# Design review: a minibinder for a DUF1254 domain-containing protein

Target, a DUF1254 domain-containing protein from Pseudomonadota: MIRHWLAPLLFGIFCGLLAWHGTIAAMPRALMALAVRRVASAGGINRMTHAPVVTAKSRAIVRPSPDLLYSSCPYDVGVGPVLIDVLPIDAPYWSLSVFDTLTNTAFVRNNMQAAGEPLHIALIRKGQVAPKGYYPVMPAGTRGVALVRVLIDRNAPIGAIERARRQSRCRVAN

Starting binder, 84 residues: GLEELRRLFRRLARFFAREARRMFDEIADEYIDHLLYGDPNEEKYSAFLRYPYEKYKEDGFFVGVAAFTLDSLAFRIRPLEAAA

The predicted pose of the binder on its target:
Amino acid sequence: MIRHWLAPLLFGIFCGLLAWHGTIAAMPRALMALAVRRVASAGGINRMTHAPVVTAKSRAIVRPSPDLLYSSCPYDVGVGPVLIDVLPIDAPYWSLSVFDTLTNTAFVRNNMQAAGEPLHIALIRKGQVAPKGYYPVMPAGTRGVALVRVLIDRNAPIGAIERARRQSRCRVAN
Amino acid sequence: GLEELRRLFRRLARFFAREARRMFDEIADEYIDHLLYGDPNEEKYSAFLRYPYEKYKEDGFFVGVAAFTLDSLAFRIRPLEAAA
Repeated sequence: MIRHWLAPLLFGIFCGLLAWHGTIAAMPRALMALAVRRVASAGGINRMTHAPVVTAKSRAIVRPSPDLLYSSCPYDVGVGPVLIDVLPIDAPYWSLSVFDTLTNTAFVRNNMQAAGEPLHIALIRKGQVAPKGYYPVMPAGTRGVALVRVLIDRNAPIGAIERARRQSRCRVAN
Repeated sequence: GLEELRRLFRRLARFFAREARRMFDEIADEYIDHLLYGDPNEEKYSAFLRYPYEKYKEDGFFVGVAAFTLDSLAFRIRPLEAAA
């Protein structure tokens, strides 16, 4: 009786172990694919979307102290190089971060590193060339999310910050 | 009989698959919330983005593995039923 069930049980356990390792490999890709779909639903792929000021409504899990302004670009370099332009923002902190298909950070630069100069980056895949004036970044995979984050405090010049933030661009190169 | 046992395993597999999907959806919501609204000034920012993923890895993987294992058992029983 027990011996007749040994092969099915061992087969199940073996397949379970294979599924365990496969899930570990697939998880970052699945998370980023879902993130790209959700962010793209607001403004589309390869376009910069500027979210309004976030206060308490998005705090189911995250507990930020200062208010944040977001601009997001779900990108896809499959159709061509993707150009991201971020002009300096007069805020205590701002940054551009690029997250690739594997949820790794492919590029990050904050306002201190930019030293008052704009950021011009090109997201490329193998076989693509960055246009002149653009810093090349080769993220893993073809899809991911680029984020511009601006920290504001109580005394922040929100009008000027908002105008500068909205000048950022995310677009496919011609 | 074997068909009743196969139906039981398939029912349990579906239950665990639903639970694994629910847990994945929770961690995906948490990851996206951290991605979009996480404080970029926090120490270990990249580790913070991985925190929801690491939490799911232990619990959600186990539930998903159980679902796959039960479904594989049900599939394996089918040839025994056909031979009867």

The site follows a long, mostly hydrophobic helical stretch of the target, from H4 to V39. It continues onto a sheet bearing L68, Y70, Y93, F99, V145, L147 and R149, with T103 in an adjoining loop. The binder consists of two helices joined by a short loop.

All structures here are computed, so every effect on binding is a prediction and not a measurement. Each trial makes one or more substitutions in the template, the best design up to that point. Residues belong to the binder unless identified as the target's.

## 1. F61G

F61, in the second helix, rests against target W20. F61G is flagged as probably binding more loosely than the template, and F61 stays.

The variant cannot be placed reliably on the target, so its contacts are unknown. Glycine removes the aromatic ring and tends to destabilize helices, and either effect could be responsible.

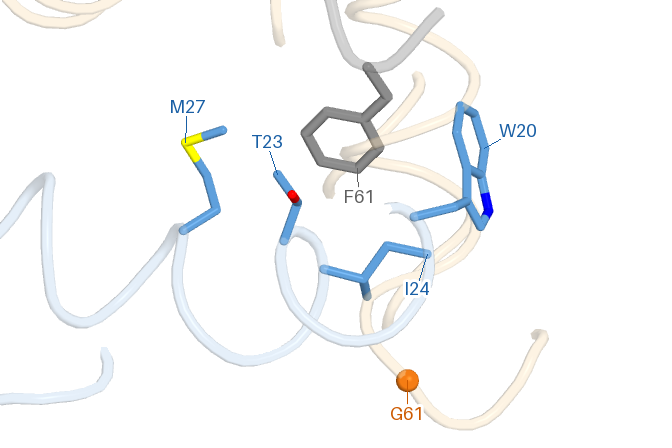
F61G laid onto the template's pose near target W20, T23, I24 and M27, with the old side chain gray, the new residue orange and target residues blue. The close-ups each come from a single predicted structure, whose polar contacts are dashed; the description keeps to bonds found in a majority of the models.

## 2. Y31V

Y31, in the first helix, touches both target L31 and target T103. Following Y31V, predicted affinity decreases, and the template is unchanged.

Again there is no dependable pose to inspect. Valine is probably too short to bridge the target's helix and loop, and its β-branched shape is a modest fit for a helix.

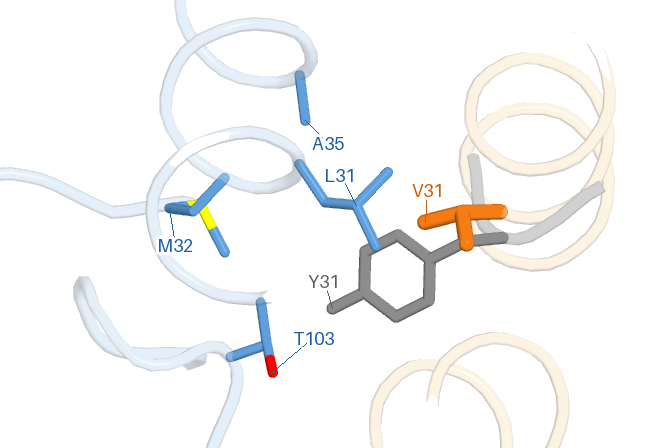
Y31V with target L31, M32, A35 and T103.

## 3. D59L

D59, in the second helix, has no consistent contact with the target. Upon D59L, the complex is predicted to form far more readily, and this variant becomes the template.

L59 lies against target T23 and M27, and the pose shifts. I27, L36 and Y56 gain contacts with target L31, V39 and P28, respectively. F24 leaves target L31, Y45 leaves target F99, and Y53 loses its hydrogen bond to the backbone of target I24. Leucine likely covers a largely nonpolar patch where a carboxylate would be costly to bury.

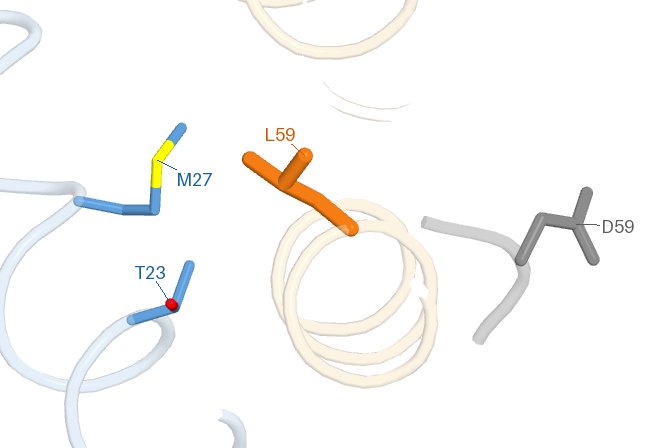
D59L with target T23 and M27, the old binder laid onto the new pose.

## 4. E30D

E30, in the first helix, contacts target I61. Introduced into the template, E30D is predicted to leave binding about the same, and it is not kept.

The shorter side chain no longer holds that contact, and D71 separates from target F11. The contact with target I61 therefore appears to contribute little.

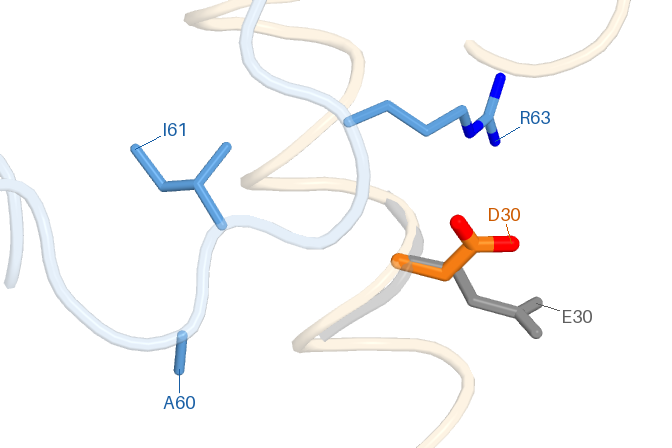
E30D with target A60, I61 and R63.

## 5. P79Q

P79, near the end of the second helix, only grazes target H4. There is reason to expect that P79Q makes binding much stronger, and it joins the template.

Q79 hydrogen-bonds to the backbone of target H4 and sits against target P8. Nearby, S72 gains a hydrogen bond to the backbone of target P8, and F75 reaches target A7. F24 recovers target L31, while P40 loses target L68 and K57 loses its links to target W20 and I24. Removing proline may regularize the helix end while the glutamine amide anchors it, but the trial does not separate these effects.

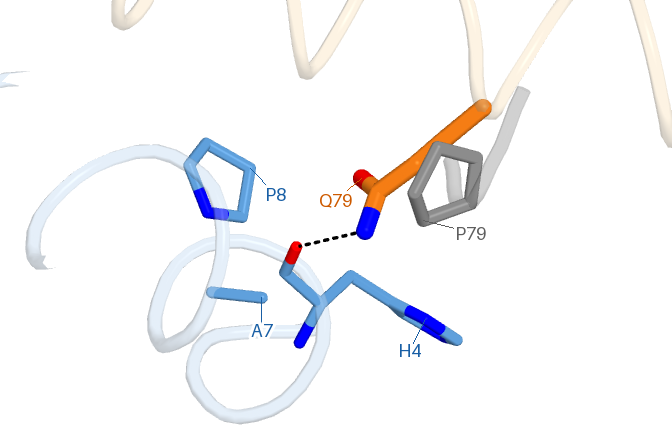
P79Q with target H4, A7 and P8.

## 6. L35M/L49R/F75Y

L35, in the first helix, contacts target F99 and L147 and makes a backbone hydrogen bond to target R149. In the second helix, L49 also meets target F99, and F75 covers target A7, P8 and F11. In the model, L35M/L49R/F75Y neither helps nor hurts binding, so the template stands.

M35 exchanges target L147 for V145 and keeps its other interactions. Y75 retains the same partners, while R49 has no lasting contact. The two conservative substitutions probably preserve enough packing, although offsetting effects are possible.

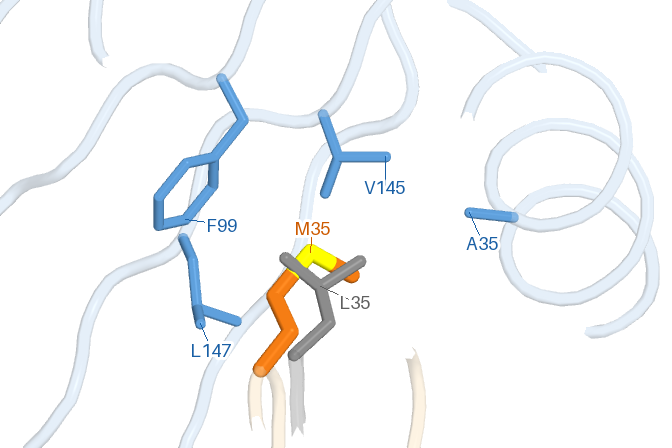
L35M with target A35, F99, V145 and L147.

## 7. N41S/P52M/D71A

Neither N41 in the loop nor P52 in the second helix steadily engages the target in this template. D71, also in the second helix, lies against target F11 and C15. N41S/P52M/D71A is flagged as probably tighter than the template, and all three substitutions are carried forward.

S41 remains free, M52 brushes target L31, and A71 keeps both partners. Y31 gains target M32, L35 gains target V145, and Y45 hydrogen-bonds to the backbone of target T103. Removing a helical proline and taking a charge off a hydrophobic surface are both plausible benefits, but no single substitution can be credited.

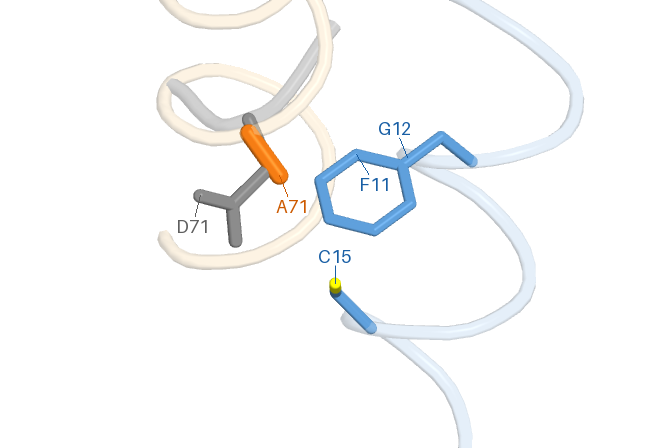
D71A with target F11, G12 and C15.

## 8. Y37E

Y37, at the end of the first helix, leans on target L68 and Y70. Following Y37E, computed affinity is maintained, and the template keeps tyrosine.

E37 makes only glancing contact with target R59, L68 and Y70, and S72 loses target L9. The ring may add little here, or attraction to the target's arginine may compensate for its loss.

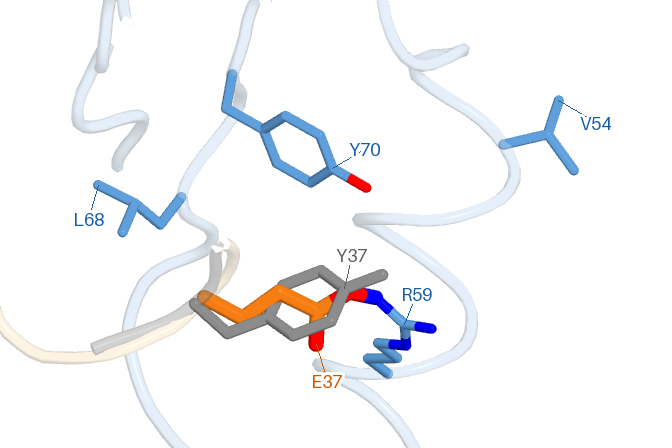
Y37E with target V54, R59, L68 and Y70.

## 9. A28L

A28, in the first helix, just reaches target L31 and L34. Upon A28L, the complex is predicted to form about as readily, and the substitution is left out.

L28 makes fuller contact with both residues, but I32 loses target L34. The larger side chain may simply take over surface that its neighbor already covers.

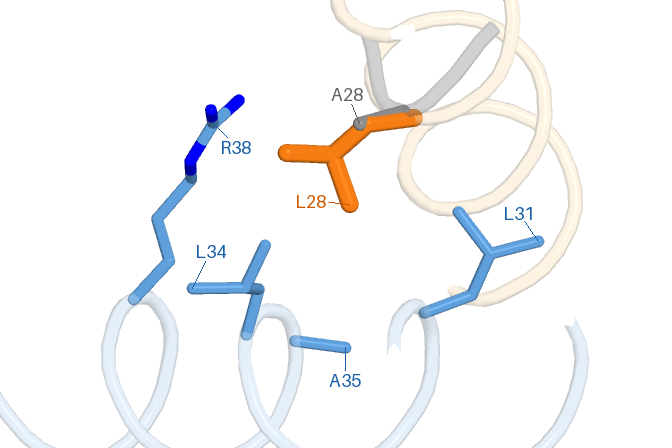
A28L with target L31, L34, A35 and R38.

## 10. D39S

D39 sits in the loop without a regular target partner. Built into the template, D39S preserves modeled binding and is not adopted.

S39 lightly touches target R149, and Y37 loses target L68. The charge at this position seems to matter little.

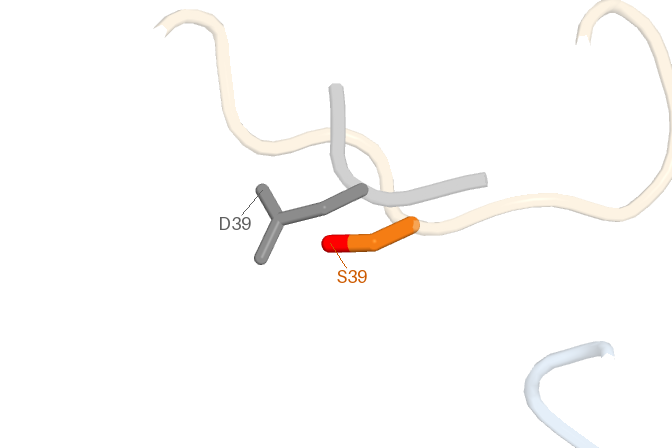
D39S, with no target residue near enough to be drawn.

## 11. L35M

L35 now nestles among target F99, V145 and L147, with its backbone hydrogen bond to target R149. L35M alone is expected to make binding neither stronger nor weaker, so leucine stays.

M35 contacts target A35, F99 and V145, and the backbone hydrogen bond to target R149 now comes from Y37. This patch apparently accepts either hydrophobic side chain with small adjustments.

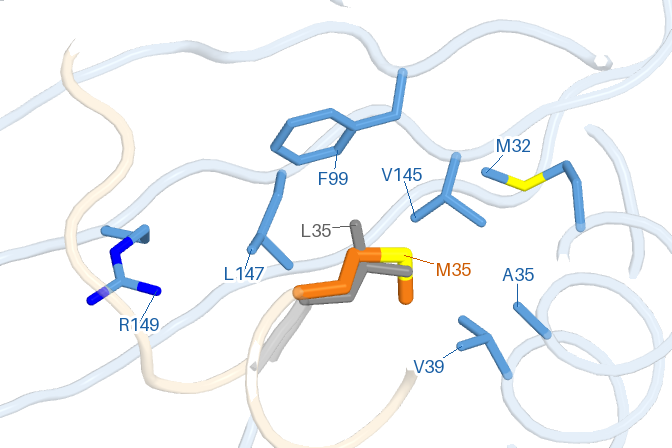
L35M with target M32, A35, V39, F99, V145, L147 and R149.

## 12. F9Y

F9, early in the first helix, has no sustained target contact in this template. F9Y neither helps nor hurts predicted binding and is not retained.

Y9 is equally unengaged, which probably explains why the added hydroxyl makes no clear difference.

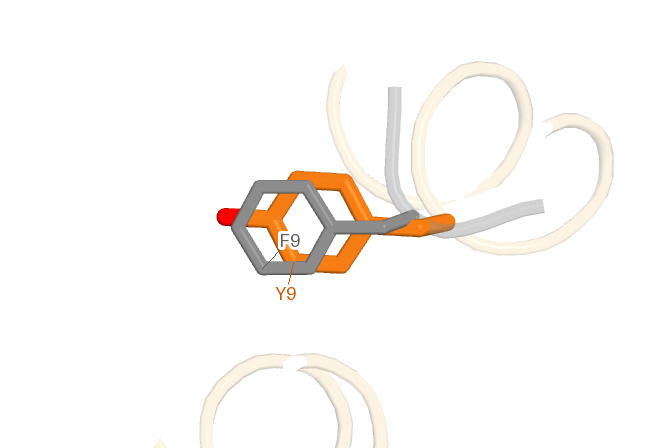
F9Y, with no target residue close enough to be shown.

## 13. E42T

E42, at the start of the second helix, skims target T105 and V108. E42T is flagged as probably indistinguishable from the template, which remains in place.

T42 keeps only a faint contact with target V108. The position seems too peripheral for this change in length and charge to register.

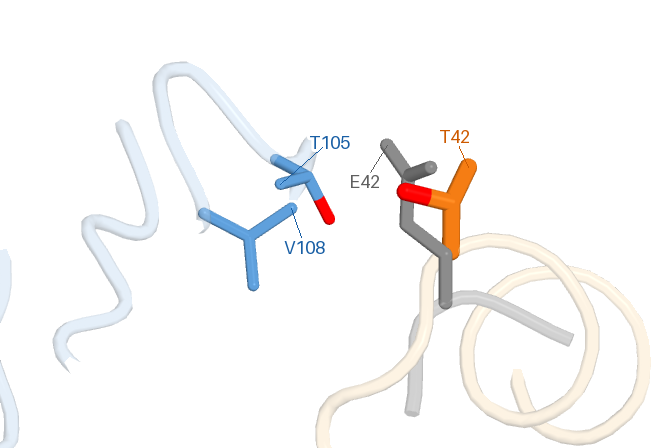
E42T with target T105 and V108.

## 14. Y31Q/I32V/F48Q

In the first helix, Y31 contacts target L31, M32 and T103, and I32 fits against target L34, A35 and R38. F48, in the second helix, has no stable partner. Following Y31Q/I32V/F48Q, predicted affinity decreases sharply, and the variant is set aside.

Q31 scarcely reaches target L31, V32 retains only target A35, and Q48 stays unengaged. L35 gains target T103 but loses target V145, L147 and the hydrogen bond to target R149. D39 picks up target R149 and a hydrogen bond to target Y93. Reduced hydrophobic packing at positions 31 and 32 is a likely cause, consistent with Y31V, although the effects of the three substitutions cannot be separated.

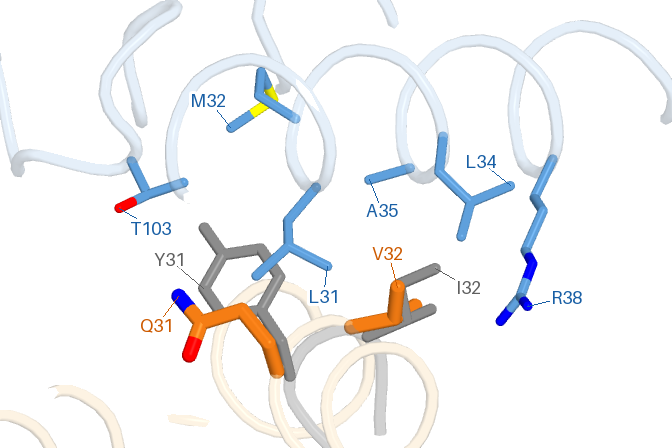
Y31Q and I32V with target L31, M32, L34, A35, R38 and T103.

## 15. D33T/L35M/Y37Q

All three positions lie in the first helix. D33 has no persistent contact, L35 meets target F99, V145, L147 and R149, and Y37 meets target L68 and Y70. Upon D33T/L35M/Y37Q, the complex is expected to form about as readily, and the template is unchanged.

T33 remains free, M35 keeps all those partners except target L147, and Q37 only brushes target L68 and Y70. This agrees with the single substitutions at 35 and 37, suggesting that methionine is tolerated and the ring at 37 is dispensable.

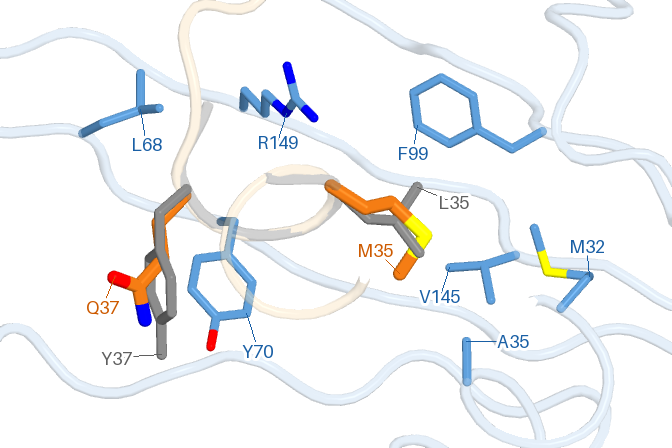
L35M and Y37Q with target M32, A35, L68, Y70, F99, V145 and R149.

## The resulting design

The best design carries N41S/P52M/D59L/D71A/P79Q. It is predicted to bind far better than the start, and its interface is modeled with confidence.

Final binder: GLEELRRLFRRLARFFAREARRMFDEIADEYIDHLLYGDPSEEKYSAFLRYMYEKYKELGFFVGVAAFTLASLAFRIRQLEAAA

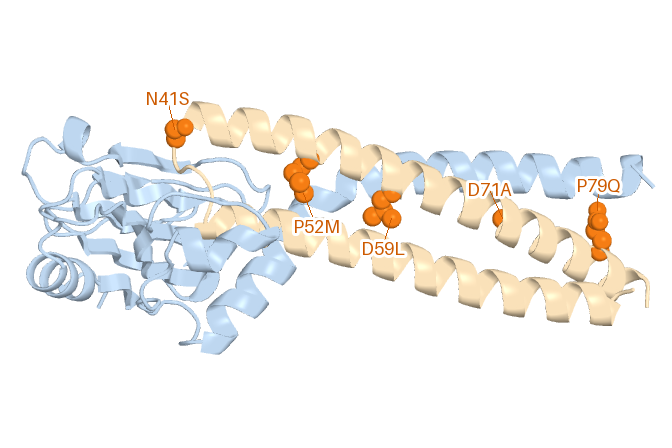
The final complex, with the target pale blue, the binder pale orange and side chains that differ from the start as orange spheres.

## What this target wants from a binder

The predictions favor nonpolar coverage along the target's helical stretch. On the binder's second helix, that means leucine at 59 against target T23 and M27, and an aromatic residue at 61 against target W20. Alanine at 71 is supported only as part of a group. Near the helix end, glutamine is strongly favored over proline at 79, where it joins S72 in hydrogen-bonding to the target's backbone.

On the first helix, the predictions favor a large aromatic at 31, probably a bulky aliphatic at 32, and leucine or methionine at 35, facing target F99 and V145. The final model also has a salt bridge from D29 to target R38 and a hydrogen bond from Y45 to the backbone of target T103, neither tested by substitution.

Positions 9, 28, 30, 37, 39 and 42 tolerate the substitutions tried without a predicted gain. The models argue against glycine at 61, smaller side chains at 31, aspartate at 59 and proline at 79.